A loop phenylalanine, with a methionine beside it and leucines close by, is the most distinctive residue of this site on CheD, a probable chemoreceptor glutamine deamidase from Gemmatimonas.

Target sequence: MTTLINVPIADLAVATADSTLVTTGLGSCVAIALHDARQQVGALAHVLLPHAALSSQAPREGKFPSTAVPAMLARMRALGATGEIHARLIGGASMFGPLLPAGAVGLGVRNVKAARQACADHAVPIVGEEVGGTMGRSVYFHVGTGAVQVRTVRGDHVEL

The starting design is a 63-residue minibinder: MDEAMVREFLREIFRAYGQFITTKQAQEDFYEEFLYIMKDYFGIFSPENIKRVRELFDEFLNA

Modelled complex:
């Protein structure tokens, strides 16, 4: 039995072994799951937009990959995450392709690219991805085991 | 500003995400994503047009 912690859109949370971090409504958004398996510390962010320069409002830390990843790492380290930290990325679906101007790169693709870059910038290896496609997703990240369960709106289930 | 285009996007957004935007915070975060799309892909920057985009979003939210 674990404690469920919901991570809202544009937000992030950090937790320890007794928790499952949950986020829903991943369309073009990307979830970034970070895990220190040795210390059993995890973090989950539901990032909304690829770059801070594209938002006119004061950003919550979880809104962009570039702010979310360093904030997640800092909070994980405050809980004792002194080991290797690995990332998994989920989401980035193509939700609006036909409605965008011809040749435009979709928001989901841009969010995935930005999340990959943020992990690379902070030397966090990506060890699994469930990205792209056309369907919305939900994530259940079991911090104790490191298991990341991904469900689609159609009920499909994948474990990273 | 092409209101027909904006309504088409809103139809798709609420069809795809409506069940996930039930709290006030989620609604505002989602509006911000929608406004980003309108600004970045369609150049909607004038205060008058931004106000109209908000009105259309609220119309769909309350439908």

All structures and binding effects here are computed, and only experiments could confirm them. Each design is made from the best one so far, the incumbent, and compared with it. Edits always refer to the binder.

In terms of binding, is F9I+E12D+E33D an improvement or a regression over the starting design?

Prediction: A regression. Helix 1 trades an aromatic ring for a branched side chain, and helices 1 and 2 each have a glutamate shortened. Neither design can be placed reliably on the target, so contacts offer no explanation, and no single edit can be blamed.

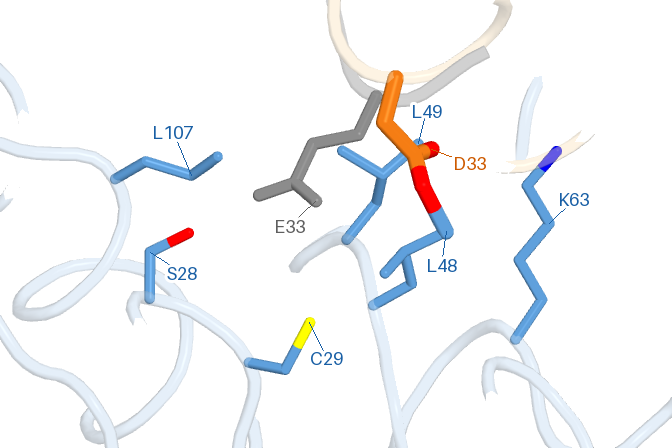
E33D near target L48, L49 and K63, with the old side chain gray, the new one orange and target residues blue. Dashes in these pictures mark polar contacts in a single prediction; only those that persist from model to model count as bonds in the text.

Rank Y41M against the incumbent: which binds the target more strongly?

Prediction: The incumbent. Methionine removes a ring and a hydroxyl from helix 2. Either might matter, but the binding geometry is too uncertain to say which.

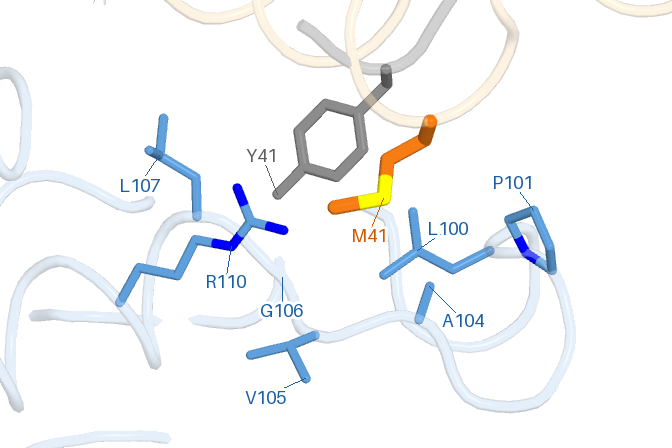
Y41M with target L100, P101, V105, L107 and R110.

What would you expect if F20Y were applied to the binder?

Prediction: Roughly unchanged binding, so the incumbent stays. This helix 1 edit keeps the ring and adds a hydroxyl, and there is still no dependable picture of the interface.

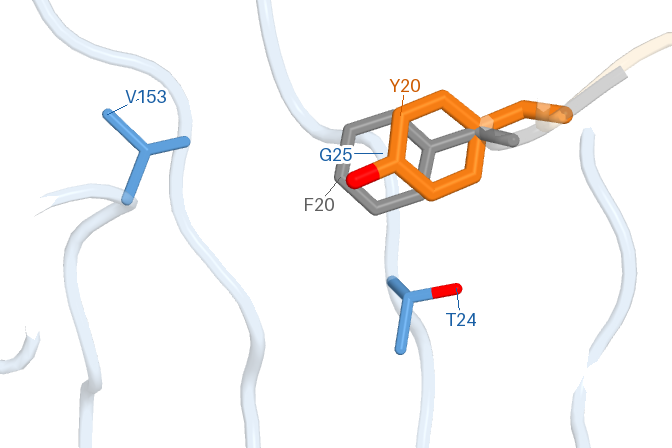
F20Y with target T24, G25 and V153.

F42V: keep or toss, binding-wise?

Prediction: Toss; binding worsens. Valine offers less nonpolar surface than phenylalanine at this helix 2 position, but with both poses unsettled, the loss cannot be traced to a contact.

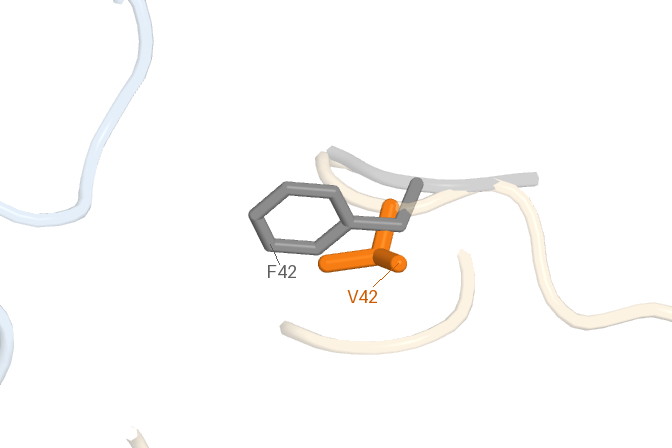
F42V, with the old binder laid onto the new pose and no target residue near enough to draw.

Is it fair to say that I37Q outperforms the incumbent?

Prediction: No, it underperforms. A polar amide replaces a hydrophobic side chain on helix 2. That could disturb the interface or the binder's own core, and the uncertain placement leaves both possibilities open.

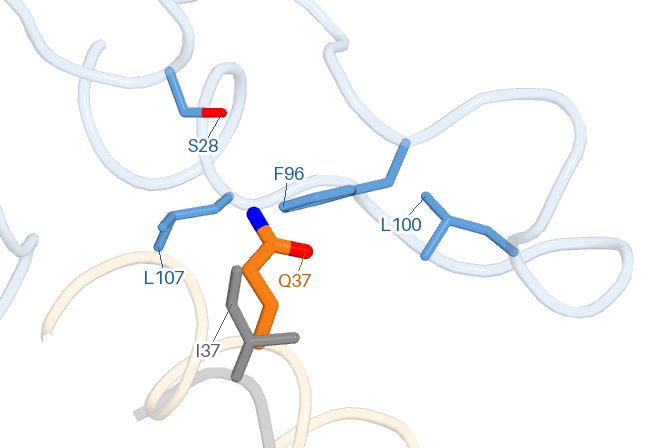
I37Q with target S28, F96, L100 and L107.

Suppose I13F were introduced. What would happen to binding?

Prediction: It would likely improve greatly, and this design becomes the incumbent. The binder now takes a well-defined pose, with F13 on helix 1 resting against target F96. The larger, flat side chain plausibly meets that loop phenylalanine in a way isoleucine cannot.

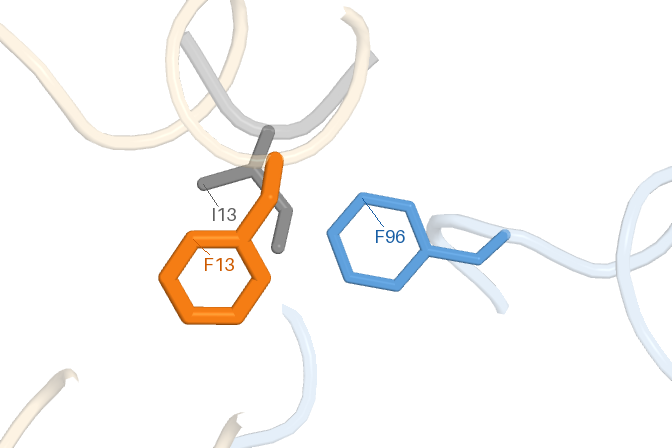
I13F with target F96.

Is E12F an improvement or a regression over the incumbent?

Prediction: A regression. The helix 1 glutamate already lies against target F96 and L99, and phenylalanine touches the same residues. The contacts do not explain the loss, though the position may be a partly exposed rim that suits a charged tip.

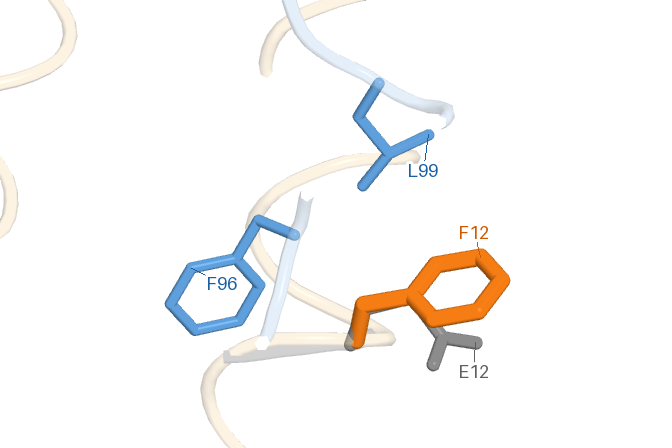
E12F with target F96 and L99.

Rank E33M against the incumbent: which binds more strongly?

Prediction: The variant appears stronger, and E33M is carried forward. On helix 2, glutamate sits among target L48, L49 and L107. Methionine keeps L48 and L107 and gives up L49. The benefit probably comes from taking a charge out of a leucine patch while retaining a slim, flexible side chain.

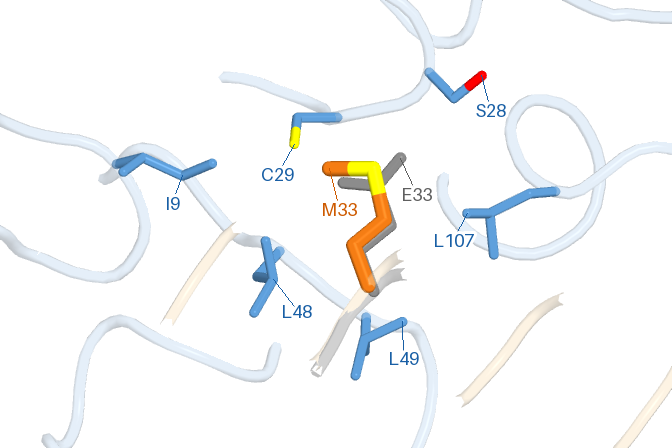
E33M with target C29, L48, L49 and L107.

What would you expect from A16M?

Prediction: Weaker binding, most likely. The helix 1 alanine touches target F96, whereas methionine contacts target M95 instead. Binder I37 picks up a contact with target F96, without making up the difference. A small side chain may let helix 1 sit more snugly against that ring.

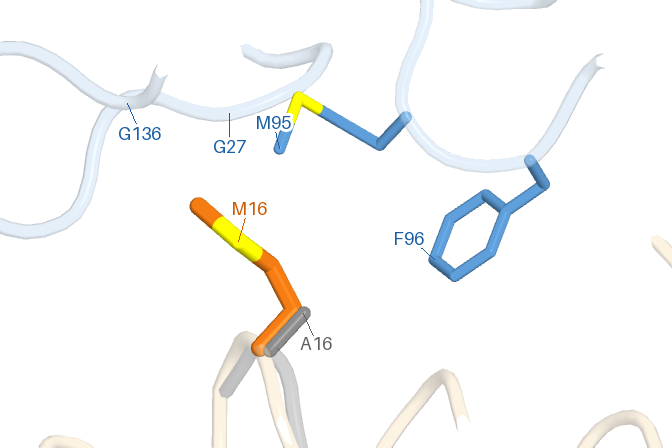
A16M with target G27, M95 and F96.

F20Y+F30Y+D40V: keep or toss?

Prediction: Keep; binding improves, and all three edits join the incumbent. Binder Y20 on helix 1 still lies against target T24 and G25, and Y30 on helix 2 still meets target I9. Further along helix 2, D40 loses its salt bridge to target R110, with valine only grazing target L54 and R110. Binder Y36 also loses its hydrogen bond to that arginine.

These contacts give no clear reason for the gain. F20Y alone makes little difference in the starting design, but that is another background, so the credit stays with the set.

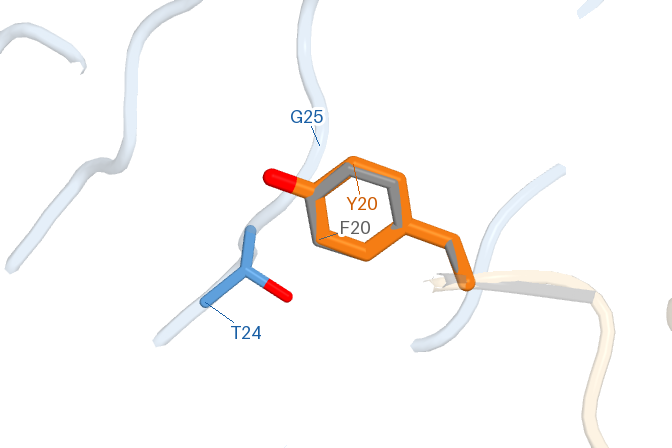
F20Y with target T24 and G25.

Is it fair to say that Q25R outperforms the incumbent?

Prediction: No, they are on par, and the edit is not retained. The helix 2 glutamine lies against target R60 and hydrogen-bonds to it. Arginine trades that bond for a salt bridge to target D11, while holding its positive charge close to R60. Attraction and repulsion may roughly cancel.

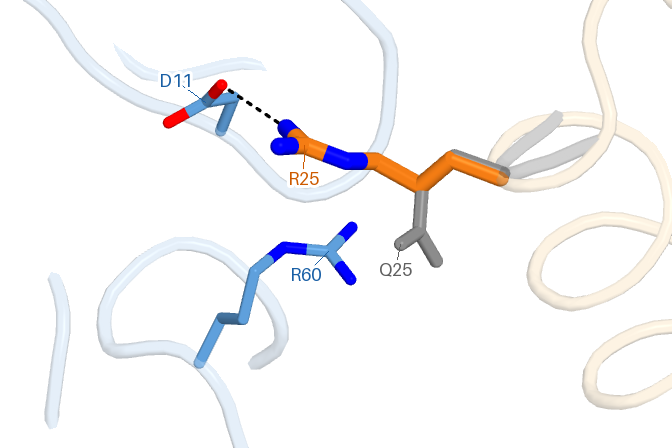
Q25R with target D11 and R60.

Suppose D29W were introduced. How would binding respond?

Prediction: Probably little change, so the incumbent stands. The helix 2 aspartate touches target I9 and forms a salt bridge with target R60. Tryptophan loses the bridge but spreads across target I9, A10, L48, R60 and K63. Meanwhile binder E32 reaches target Q57, and binder Q25 stops packing against R60. The extra surface may merely repay the lost charge pairing.

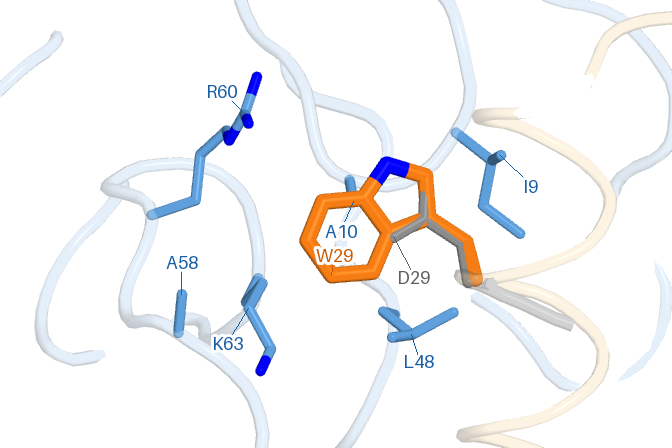
D29W with target I9, A10, L48, R60 and K63.

In terms of binding, is M33F an improvement or a regression?

Prediction: A large regression. Phenylalanine keeps methionine's contacts with target L48 and L107 and adds target C29, but binder I37 loses touch with target F96. The rigid ring may be too bulky here, nudging helix 2 out of place. Since methionine ranks above both glutamate and phenylalanine, shape seems to matter alongside hydrophobicity.

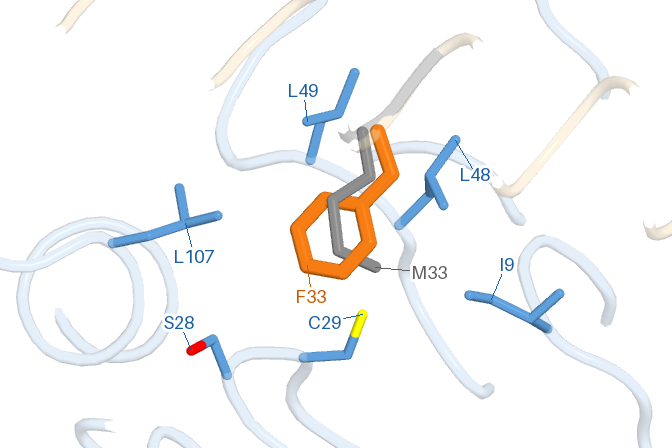
M33F with target C29, L48 and L107.

Rank F9I against the incumbent: which is the stronger binder?

Prediction: The incumbent. Its F9, on helix 1, spans target F96, L99 and L100, while isoleucine reaches only L99. Binder F42 gains target L100, but binder A16 loses target F96 and binder E32 loses target L48. The shorter, branched side chain apparently cannot cover the loop as the ring does.

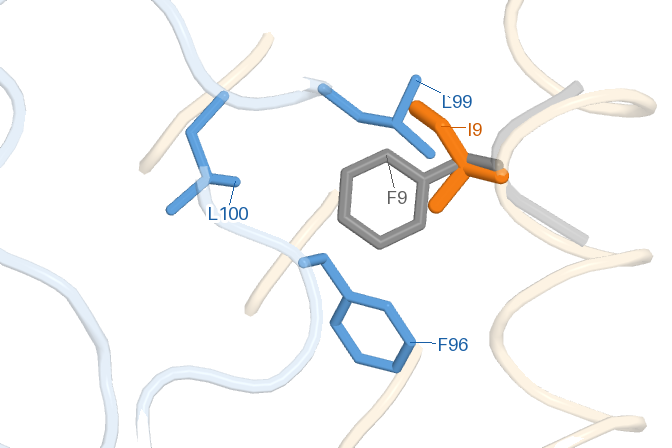
F9I with target F96, L99 and L100.

What would you expect if D29S were applied?

Prediction: Roughly unchanged binding, and aspartate stays. Serine gives up the salt bridge to target R60 and touches target I9 and L48. Binder Q25 gains a hydrogen bond to the backbone of target I9, while binder I37 loses target F96. With aspartate, tryptophan and serine faring alike, that salt bridge looks dispensable.

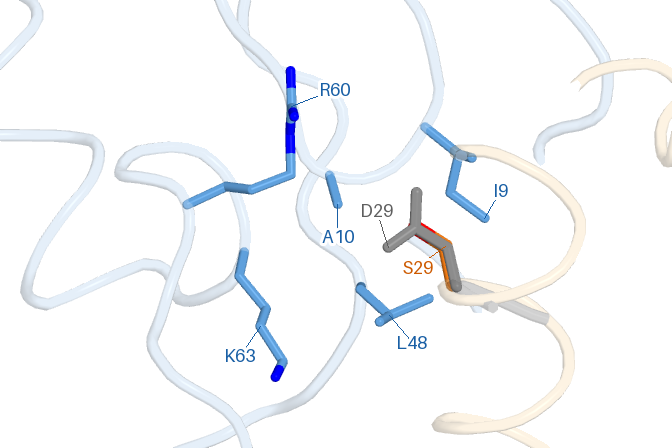
D29S with target I9, L48 and R60.

F9L+E12V+E32I: keep or toss, binding-wise?

Prediction: Toss; binding worsens sharply. On helix 1, the new leucine and valine both retain target F96 and L99, but position 9 lets go of target L100. On helix 2, E32 lies against target L48, L49 and K63, hydrogen-bonds to target S55 and forms a salt bridge with K63. Isoleucine can make neither polar link and only brushes L49 and K63.

Binder A16 and Y17 also lose target F96, while binder M33 gains target C29 and binder F42 gains target L100. Losing the F9 ring or the E32 network could each be costly, but this design cannot separate the edits.

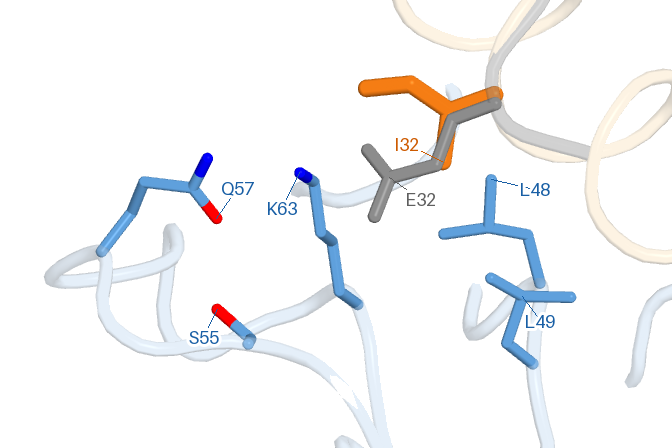
E32I with target L48, L49, S55 and K63.

Is it fair to say that F9A outperforms the incumbent?

Prediction: No, it falls far behind. Alanine scarcely reaches target F96 and L99, and misses target L100. Binder A16 and Y17 come away from F96, and binder E32 from target L48. New contacts from binder M33 to target C29 and from binder F42 to L100 do not compensate. The drop exceeds that of F9I, suggesting that bulk at position 9 both covers the loop and helps seat the rest of the interface.

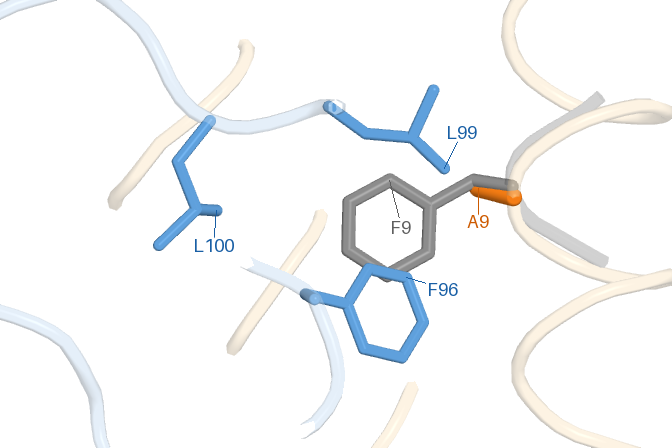
F9A with target F96, L99 and L100.

The best design overall carries I13F+F20Y+F30Y+E33M+D40V. It is predicted to bind far better than the starting design, and its interface is modelled with confidence.

Final sequence: MDEAMVREFLREFFRAYGQYITTKQAQEDYYEMFLYIMKVYFGIFSPENIKRVRELFDEFLNA

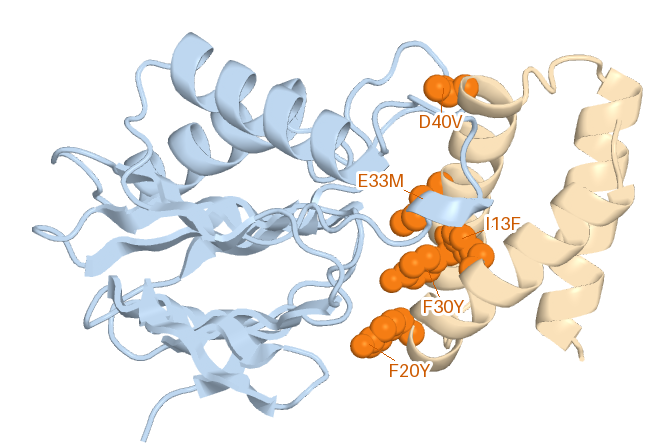
The final complex, with the target pale blue, the binder pale orange and side chains that differ from the start as orange spheres.

The predictions favor a binder that surrounds target F96 and its neighboring leucines with well-fitted nonpolar side chains. On helix 1, that means phenylalanine at positions 9 and 13, a small alanine at 16, and glutamate rather than another ring at 12. Binder Y17 joins this cluster and hydrogen-bonds to the backbone of target S28.

On helix 2, they favor a flexible, uncharged methionine at 33 against target L48 and L107, and a hydrophobic residue at 37 against target F96 and L107. In the final model, binder Y41 lies along the target loop from L100 to G106, hydrogen-bonding to target R110 and the backbone of target V105 and L107, while binder F42 rests on target P101. These placements may explain why I37Q, Y41M and F42V fare poorly in the starting design. Glutamate at 32 looks worth keeping for its links to target S55 and K63, and binder Y20, Y30 and V40 are favored as a set, though both conclusions rest on combined edits. Binder positions 25 and 29, near target R60, tolerate the alternatives tried.

The predictions argue against shrinking binder positions 9 or 42, enlarging 16, making 37 polar, swapping the tyrosine at 41 for methionine, and putting either an acid or a rigid ring at 33.